# Reshaping a minibinder against a bacterial acetyltransferase

Our target is a bacterial acetyltransferase.

Target sequence: MDWQYENGRIYSTDENGELMCEATFIRKENGEMDIDHTYVNPVLRGQGVAAQMMEVVAEYFRKEQLKTTATCSYANIWLKRHEKLYPDILSEDTSDQAVACKIDGKH

Starting binder sequence: RAERLRRFWREHRGLYRRNSEEFLRRLGRVSPRAARIMEEAEQYIGLSDEDFEMTMEYLIEQEAAQ

Structure prediction before any mutation:
């Protein structure tokens, strides 16, 4: 997939510009990031695209020497299950250890 | 709590592949939180079998830690 990197956003589109997958993240007051949303287009679902996207996101944060929490439930779980591969990008802020209800985006 | 969720997972792994909607409905009776998380992931991501299993196993572990 061809990945696009914008401020607060890593995503991919198809040849017609249709959004295929996206992870968004925000910069917290402490200068670290929080991954707050992930999305995969229905046409790609069930194919492991979400895991591929998380690898791209994790490698980006590693390259930029950024640390992150994840209030997005999938991203949170993925990062915890891969912490041995990506310990360097995990924030010491443990406020997201409970799989968060913030996926609803109300705050 | 963790024991009930682990037993549910063990007993219903095959149901997910046949009918994920029914699986999630039954999961909601055992753990409303786990069901909400899995439902939202299906809504925005559409989990592969591998991701689904990874996510269920993590949620069981997290329940055990509480």
């Amino acid at each position: 997939m061809d990945w696009q990197y914008e401020n607060g956003r890593i995503y991919s589109t198809d040849e017609n510009g249709e959004l295929m997958c996206e992870a968004t993240f925000i910069r917290k007051e402490n200068g670290e990031m929080d991954i707050d949303h992930t999305y995969v287009n229905p046409v790609l679902r069930g194919q492991g695209v979400a895991a591929q996207m998380m690898e791209v996101v994790a490698e980006y944060f590693r390259k930029e020497q950024l640390k992150t929490t994840a209030t997005c439930s999938y991203a949170n779980i993925w990062l915890k299950r891969h912490e041995k591969l990506y310990p360097d990008i995990l924030s010491e802020d443990t406020s997201d250890q409970a799989v968060a209800c913030k996926i609803d985006g109300k705050h | 709590r963790a024991e009930r969720l682990r037993r549910f997972w063990r007993e219903h792994r095959g149901l997910y592949r046949r009918n994920s909607e029914e699986f999630l409905r039954r999961l909601g009776r055992v753990s409303p939180r786990a069901a909400r998380i899995m439902e939202e992931a299906e809504q925005y991501i559409g989990l592969s079998d591998e991701d689904f299993e990874m996510t269920m196993e993590y949620l069981i572990e997290q329940e055990a830690a509480q």

Every structure and every effect we discuss is computed, not measured.

## 1. Ser48Val

We begin in a binder loop with Ser48Val, and predicted affinity is far lower. Serine rests against target Gly46, whereas valine leaves us without a reliable model of the complex. Perhaps this spot has little room for anything larger than serine.

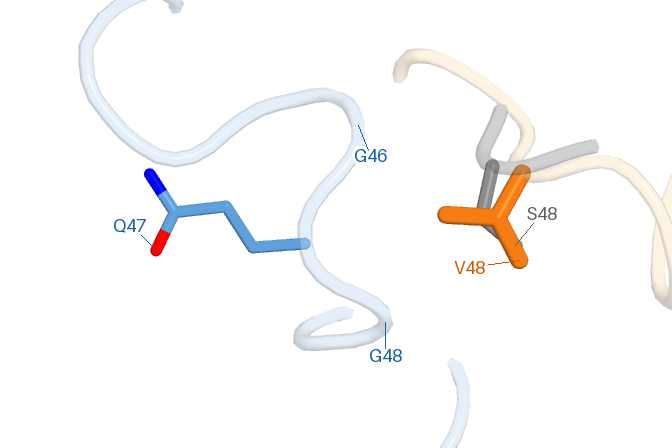
Ser48Val beside target Gly46, Gln47 and Gly48, with the old side chain gray, the new one orange and target residues blue. In every panel, a dashed line is a polar contact in that particular model; the description keeps to bonds found in a majority of the models.

## 2. Ser48Glu

At the same position, Ser48Glu is predicted to be strongly deleterious. Glutamate actually reaches further, hydrogen bonding to the backbone of target Gly46, Gln47 and Gly48, but the backbone hydrogen bond between binder Gly46 and target Gly46 disappears. Accommodating the longer side chain may strain the loop.

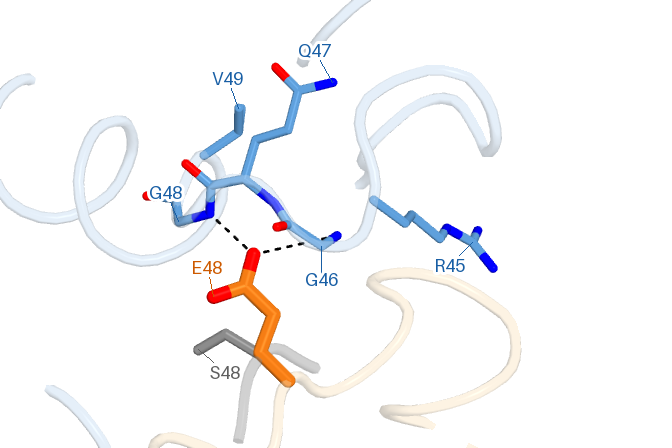
Ser48Glu with the target stretch from Arg45 to Val49.

## 3. Asp51Ile

Moving into the binder's fifth helix, Asp51Ile is expected to hurt badly. Aspartate lies against target Tyr74 and hydrogen bonds to it; with isoleucine, the binder cannot be placed with confidence. A hydrocarbon side chain cannot make that bond, which may be part of the cost.

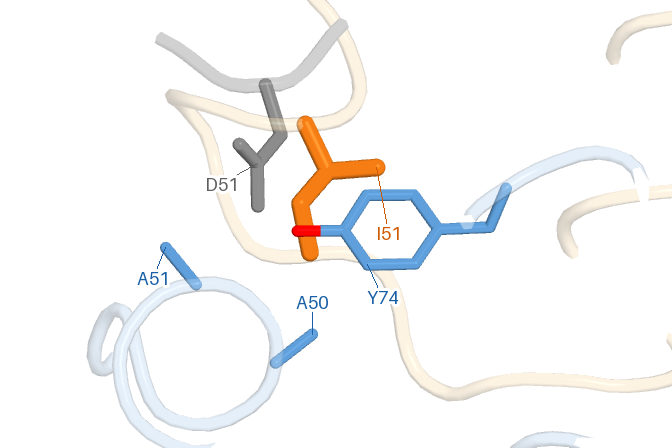
Asp51Ile near target Ala50, Ala51 and Tyr74.

## 4. Leu47Ile

Back in the loop, Leu47Ile is predicted to impair binding severely. Leucine leans on target Tyr74, while its isomer gives no convincing bound arrangement. Both are hydrophobic, so we suspect shape: isoleucine branches closer to the backbone.

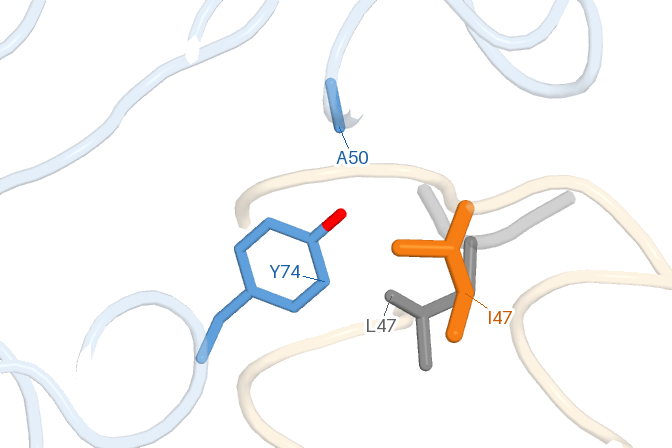
Leu47Ile with target Ala50 and Tyr74.

## 5. Glu57Arg

Now we reverse a charge in the fifth helix with Glu57Arg, which is predicted to be neutral. Glutamate forms a salt bridge with target Arg81, and arginine only grazes that residue. The bridge seems dispensable, perhaps because binder Glu61 also pairs with Arg81. Our parent sequence is still the starting one.

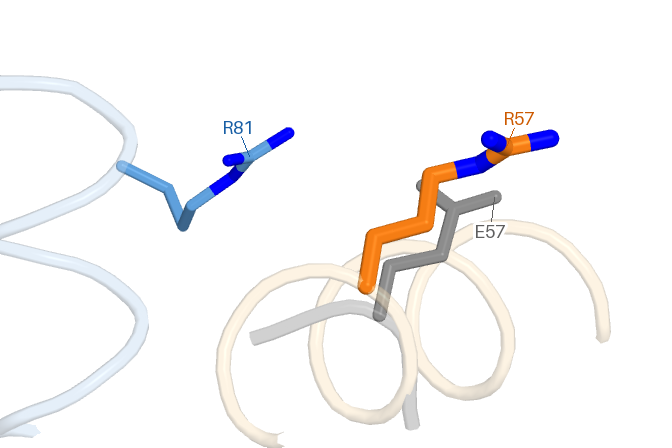
Glu57Arg next to target Arg81.

## 6. Tyr44Asn

With Tyr44Asn, in the binder's fourth helix, predicted affinity is higher. We lose the ring's contact with target His37, keep the backbone-mediated hydrogen bonds to target Val40 and Arg45, and gain a contact between binder Arg36 and target His107. The ring appears unnecessary, though the source of the gain is unclear. This candidate becomes the parent sequence.

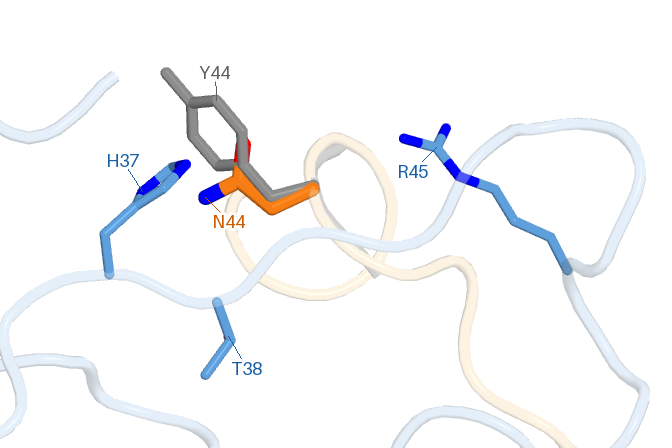
Tyr44Asn among target His37, Thr38 and Arg45.

## 7. Phe52Leu

The substitution Phe52Leu, in the fifth helix, is predicted to be beneficial. Neither side chain makes lasting contact with the target. Nearby, however, binder Met54 now reaches target Tyr74 and Ile77, while binder Arg36 lets go of target His107. The effect is plausibly indirect, with the smaller leucine letting the helix settle differently. We carry Leu52 forward.

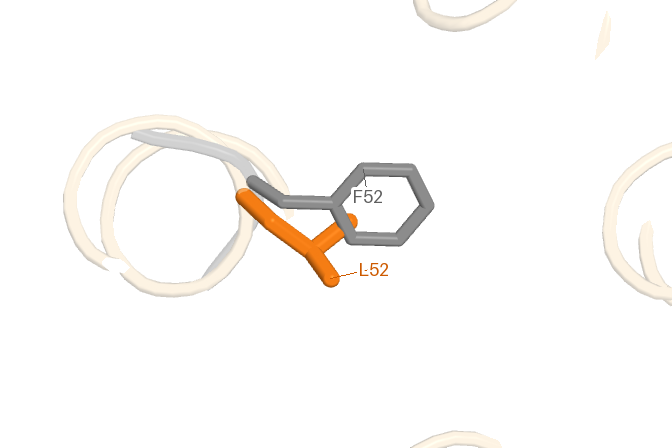
Phe52Leu, with no target residue near enough to show.

## 8. Ile45Val

Trimming the fourth helix's Ile45 by a carbon, Ile45Val leaves predicted affinity essentially unchanged. Valine, also branched and hydrophobic, touches the same target residues: Thr38, Tyr39, Val40, Ala50 and Tyr74. Notice that the bond between the two chains' Gly46 residues goes missing without evident cost. The parent sequence keeps isoleucine.

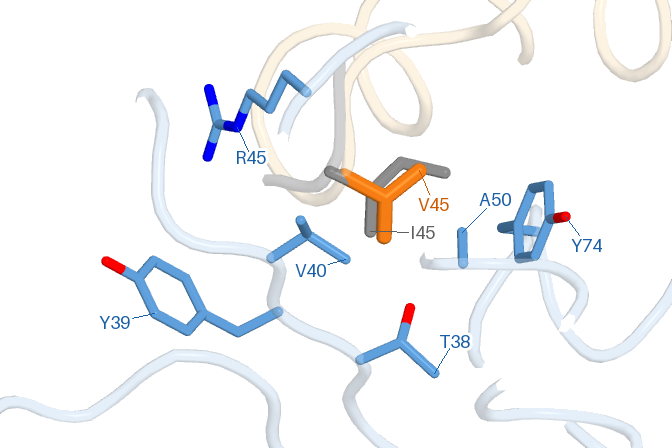
Ile45Val amid target Thr38, Tyr39, Val40, Ala50 and Tyr74.

## 9. Glu42Val, Ile45Val and Thr55Ile

This candidate combines Glu42Val, Ile45Val and Thr55Ile, and the set is predicted to be neutral. In the fourth helix, position 42 still only brushes target Arg45, and Val45 keeps isoleucine's neighbors. In the fifth, Ile55 meets target Ile77 as threonine did. Binder Glu40 gains a hydrogen bond to the backbone of target Ser73, while the glycine-to-glycine bond is lost. We keep none of these substitutions.

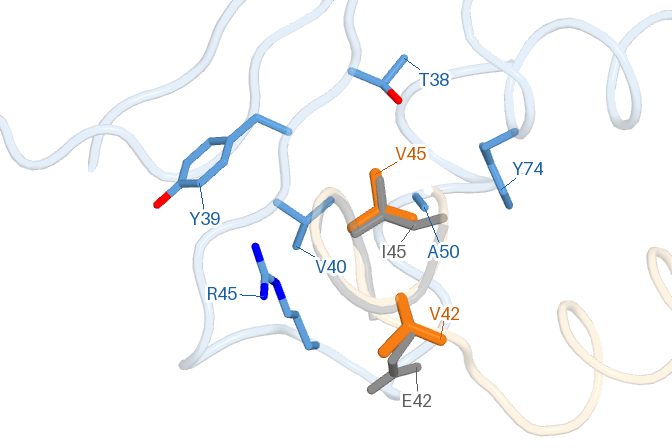
Ile45Val and Glu42Val with target Thr38 to Val40, Arg45, Ala50 and Tyr74.

## 10. Gln43Asp

Gln43Asp, in the fourth helix, is expected neither to help nor to hurt. Glutamine skims target Arg45, whereas aspartate engages it through a backbone hydrogen bond. Again binder Glu40 bonds to target Ser73 and the glycines lose their link. These changes may cancel or simply matter little, and the parent sequence stands.

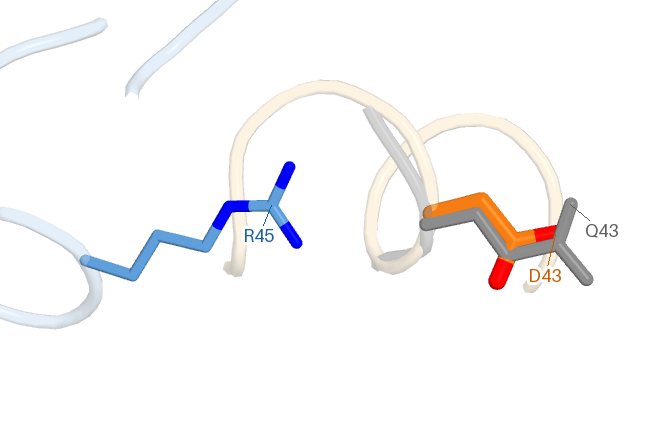
Gln43Asp beside target Arg45.

## 11. Ser48Asn

We return to the loop with Ser48Asn, and predicted affinity is lower. Asparagine sits against target Gly46 as serine does, but the glycine-to-glycine bond breaks. Neutral candidates lose that bond too, so it is hardly a full explanation. Valine, glutamate and asparagine are all larger than serine, which suggests a limit on size.

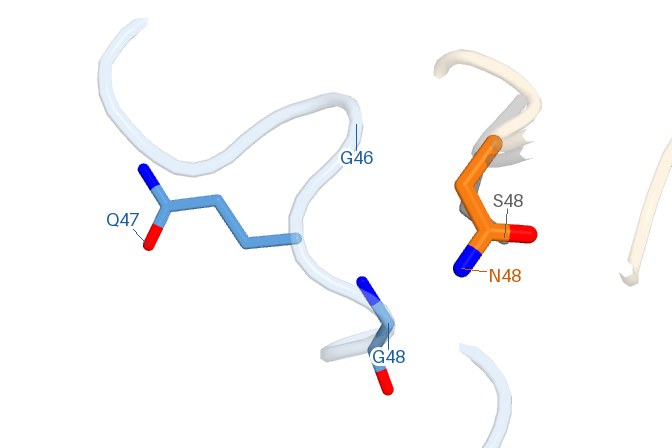
Ser48Asn alongside target Gly46, Gln47 and Gly48.

## 12. Glu57Asp, Leu59Phe and Glu61Asp

Together, the fifth-helix substitutions Glu57Asp, Leu59Phe and Glu61Asp are predicted to improve binding. Binder Asp57 gives up the salt bridge to target Arg81, while binder Asp61 preserves its own. Phenylalanine reaches target Ile77, where leucine had no persistent contact. That added hydrophobic contact is an appealing explanation, but we cannot credit any one substitution. All three enter the parent sequence.

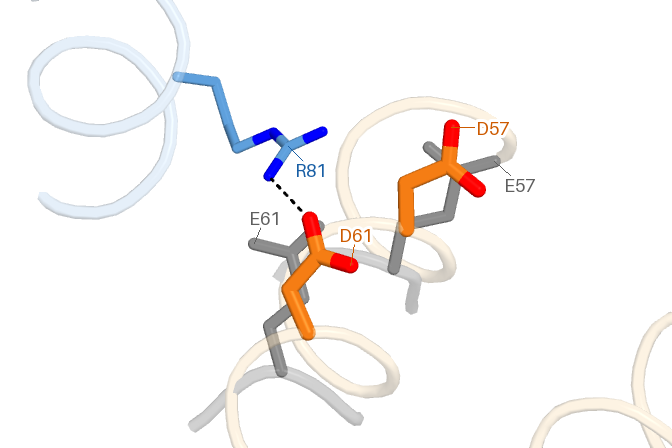
Glu61Asp and Glu57Asp near target Arg81.

## 13. Asn44Tyr, Asp51Glu and Asp57Gly

For the candidate carrying Asn44Tyr, Asp51Glu and Asp57Gly, predicted affinity is much lower. Tyrosine regains target His37, and glycine, like aspartate, scarcely meets target Arg81. Glutamate still touches target Tyr74 but hydrogen bonds instead to the backbone of target Ala50 and Ala51. Meanwhile, binder Thr55 picks up target Tyr74, and binder Met54 loses target Ile77. Losing the hydrogen bond to Tyr74 would fit what we saw with Asp51Ile, although the other substitutions may share the blame.

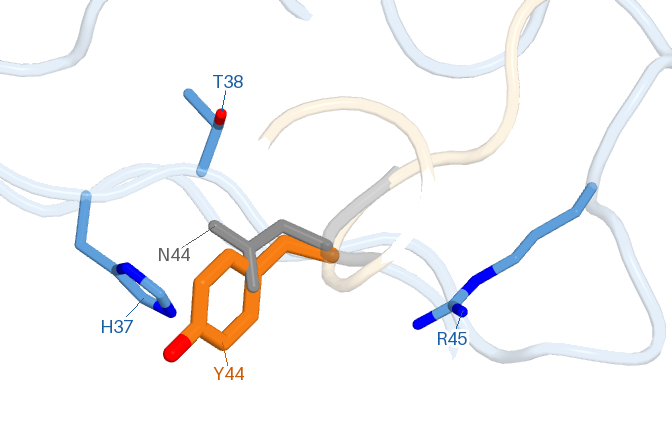
Asn44Tyr with target His37, Thr38 and Arg45.

## 14. Leu47Asp

Leu47Asp puts a charge in the loop and is expected to hurt greatly. Contact with target Tyr74 gives way to a backbone hydrogen bond with target Gly46, and the binder shifts. Its Asn44 rearranges its hydrogen bonds, leaving target Arg45 and engaging target Thr38, and its Glu40 loses the bond to target Ser73. New polar contacts apparently cannot replace leucine's fit against the aromatic ring.

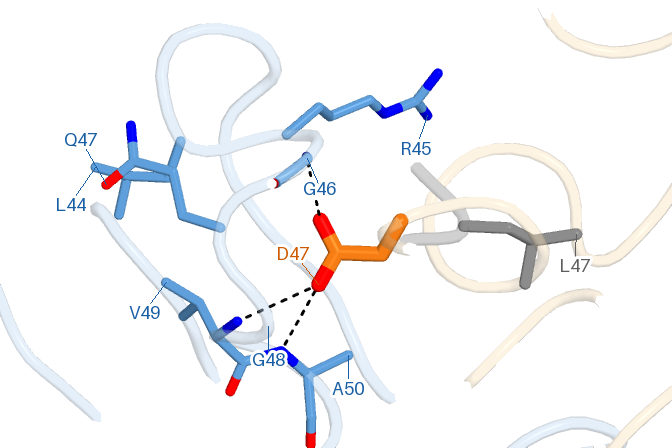
Leu47Asp with the target segment from Leu44 to Ala50.

## 15. Arg33Ser

Earlier along the fourth helix, Arg33Ser is predicted to make little difference. Arginine makes only glancing contact with target Ile103. Serine hydrogen bonds to the backbone of target Lys102, and binder Tyr58 gains target Cys101. These contacts near the target's C-terminus seem to add little, so arginine stays.

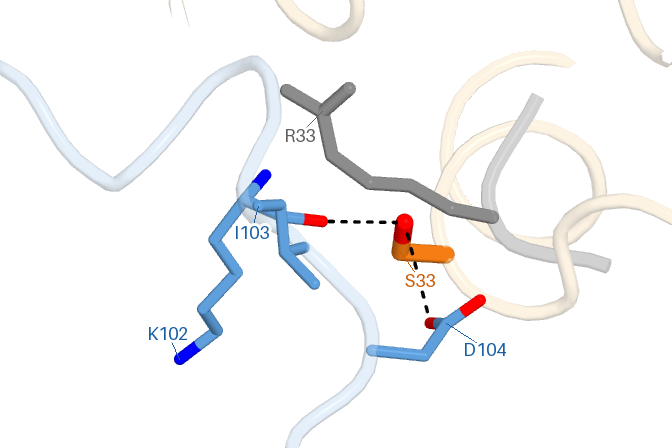
Arg33Ser near target Lys102, Ile103 and Asp104.

## 16. Arg33Lys, Ile45Trp and Asp51Trp

The combination of Arg33Lys, Ile45Trp and Asp51Trp is predicted to be highly deleterious. In the parent sequence, Arg33 is peripheral, Ile45 nestles among target residues including Tyr39 and Val40, and Asp51 bonds to target Tyr74. The candidate yields no dependable complex. The bulky tryptophans probably crowd the interface, but we cannot separate the effects.

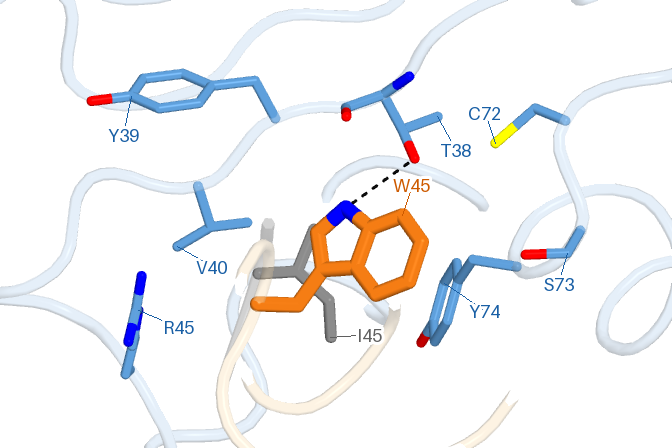
Ile45Trp with target Thr38 to Val40, Arg45 and Cys72 to Tyr74.

## What this target wants

Our best design is candidate 12, carrying Tyr44Asn, Phe52Leu, Glu57Asp, Leu59Phe and Glu61Asp. Its predicted affinity is far higher than at the start, and its interface is modelled with confidence.

Final binder sequence: RAERLRRFWREHRGLYRRNSEEFLRRLGRVSPRAARIMEEAEQNIGLSDEDLEMTMDYFIDQEAAQ

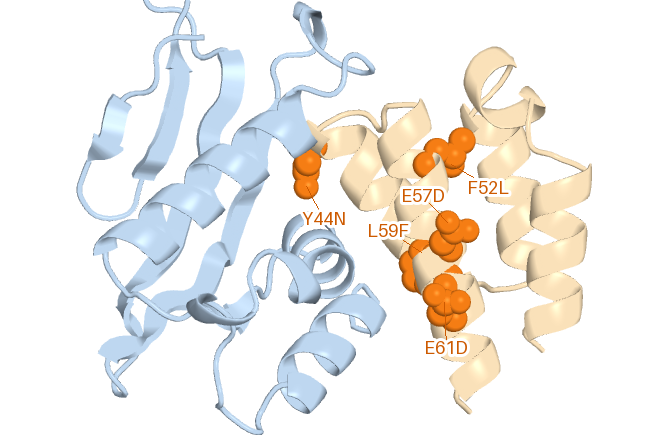
The final complex, with the target pale blue, the binder pale orange and side chains that differ from the start as orange spheres.

So what do the predictions favor? Around target Tyr74, they favor a compact, branched hydrophobic side chain at binder position 45, leucine at 47 and a hydrogen-bonding aspartate at 51. Against the target's Gly46 loop, they prefer a small serine at 48. Binder position 44 holds target Val40 and Arg45 through backbone hydrogen bonds, with asparagine preferred to tyrosine.

Along the fifth helix, the favored design covers target Ile77 and its neighbors with binder Met54, Thr55, Tyr58 and Phe59, keeps leucine at 52 away from the interface, and offers target Arg81 an acidic side chain at 61. Binder positions 33, 42, 43 and 57 look more tolerant.

The predictions steer us away from enlarging binder Ser48, changing the shape or charge of Leu47, replacing Asp51 and, probably, putting bulk at 45. Extra hydrogen bonds are not expected to make up for disturbing that core.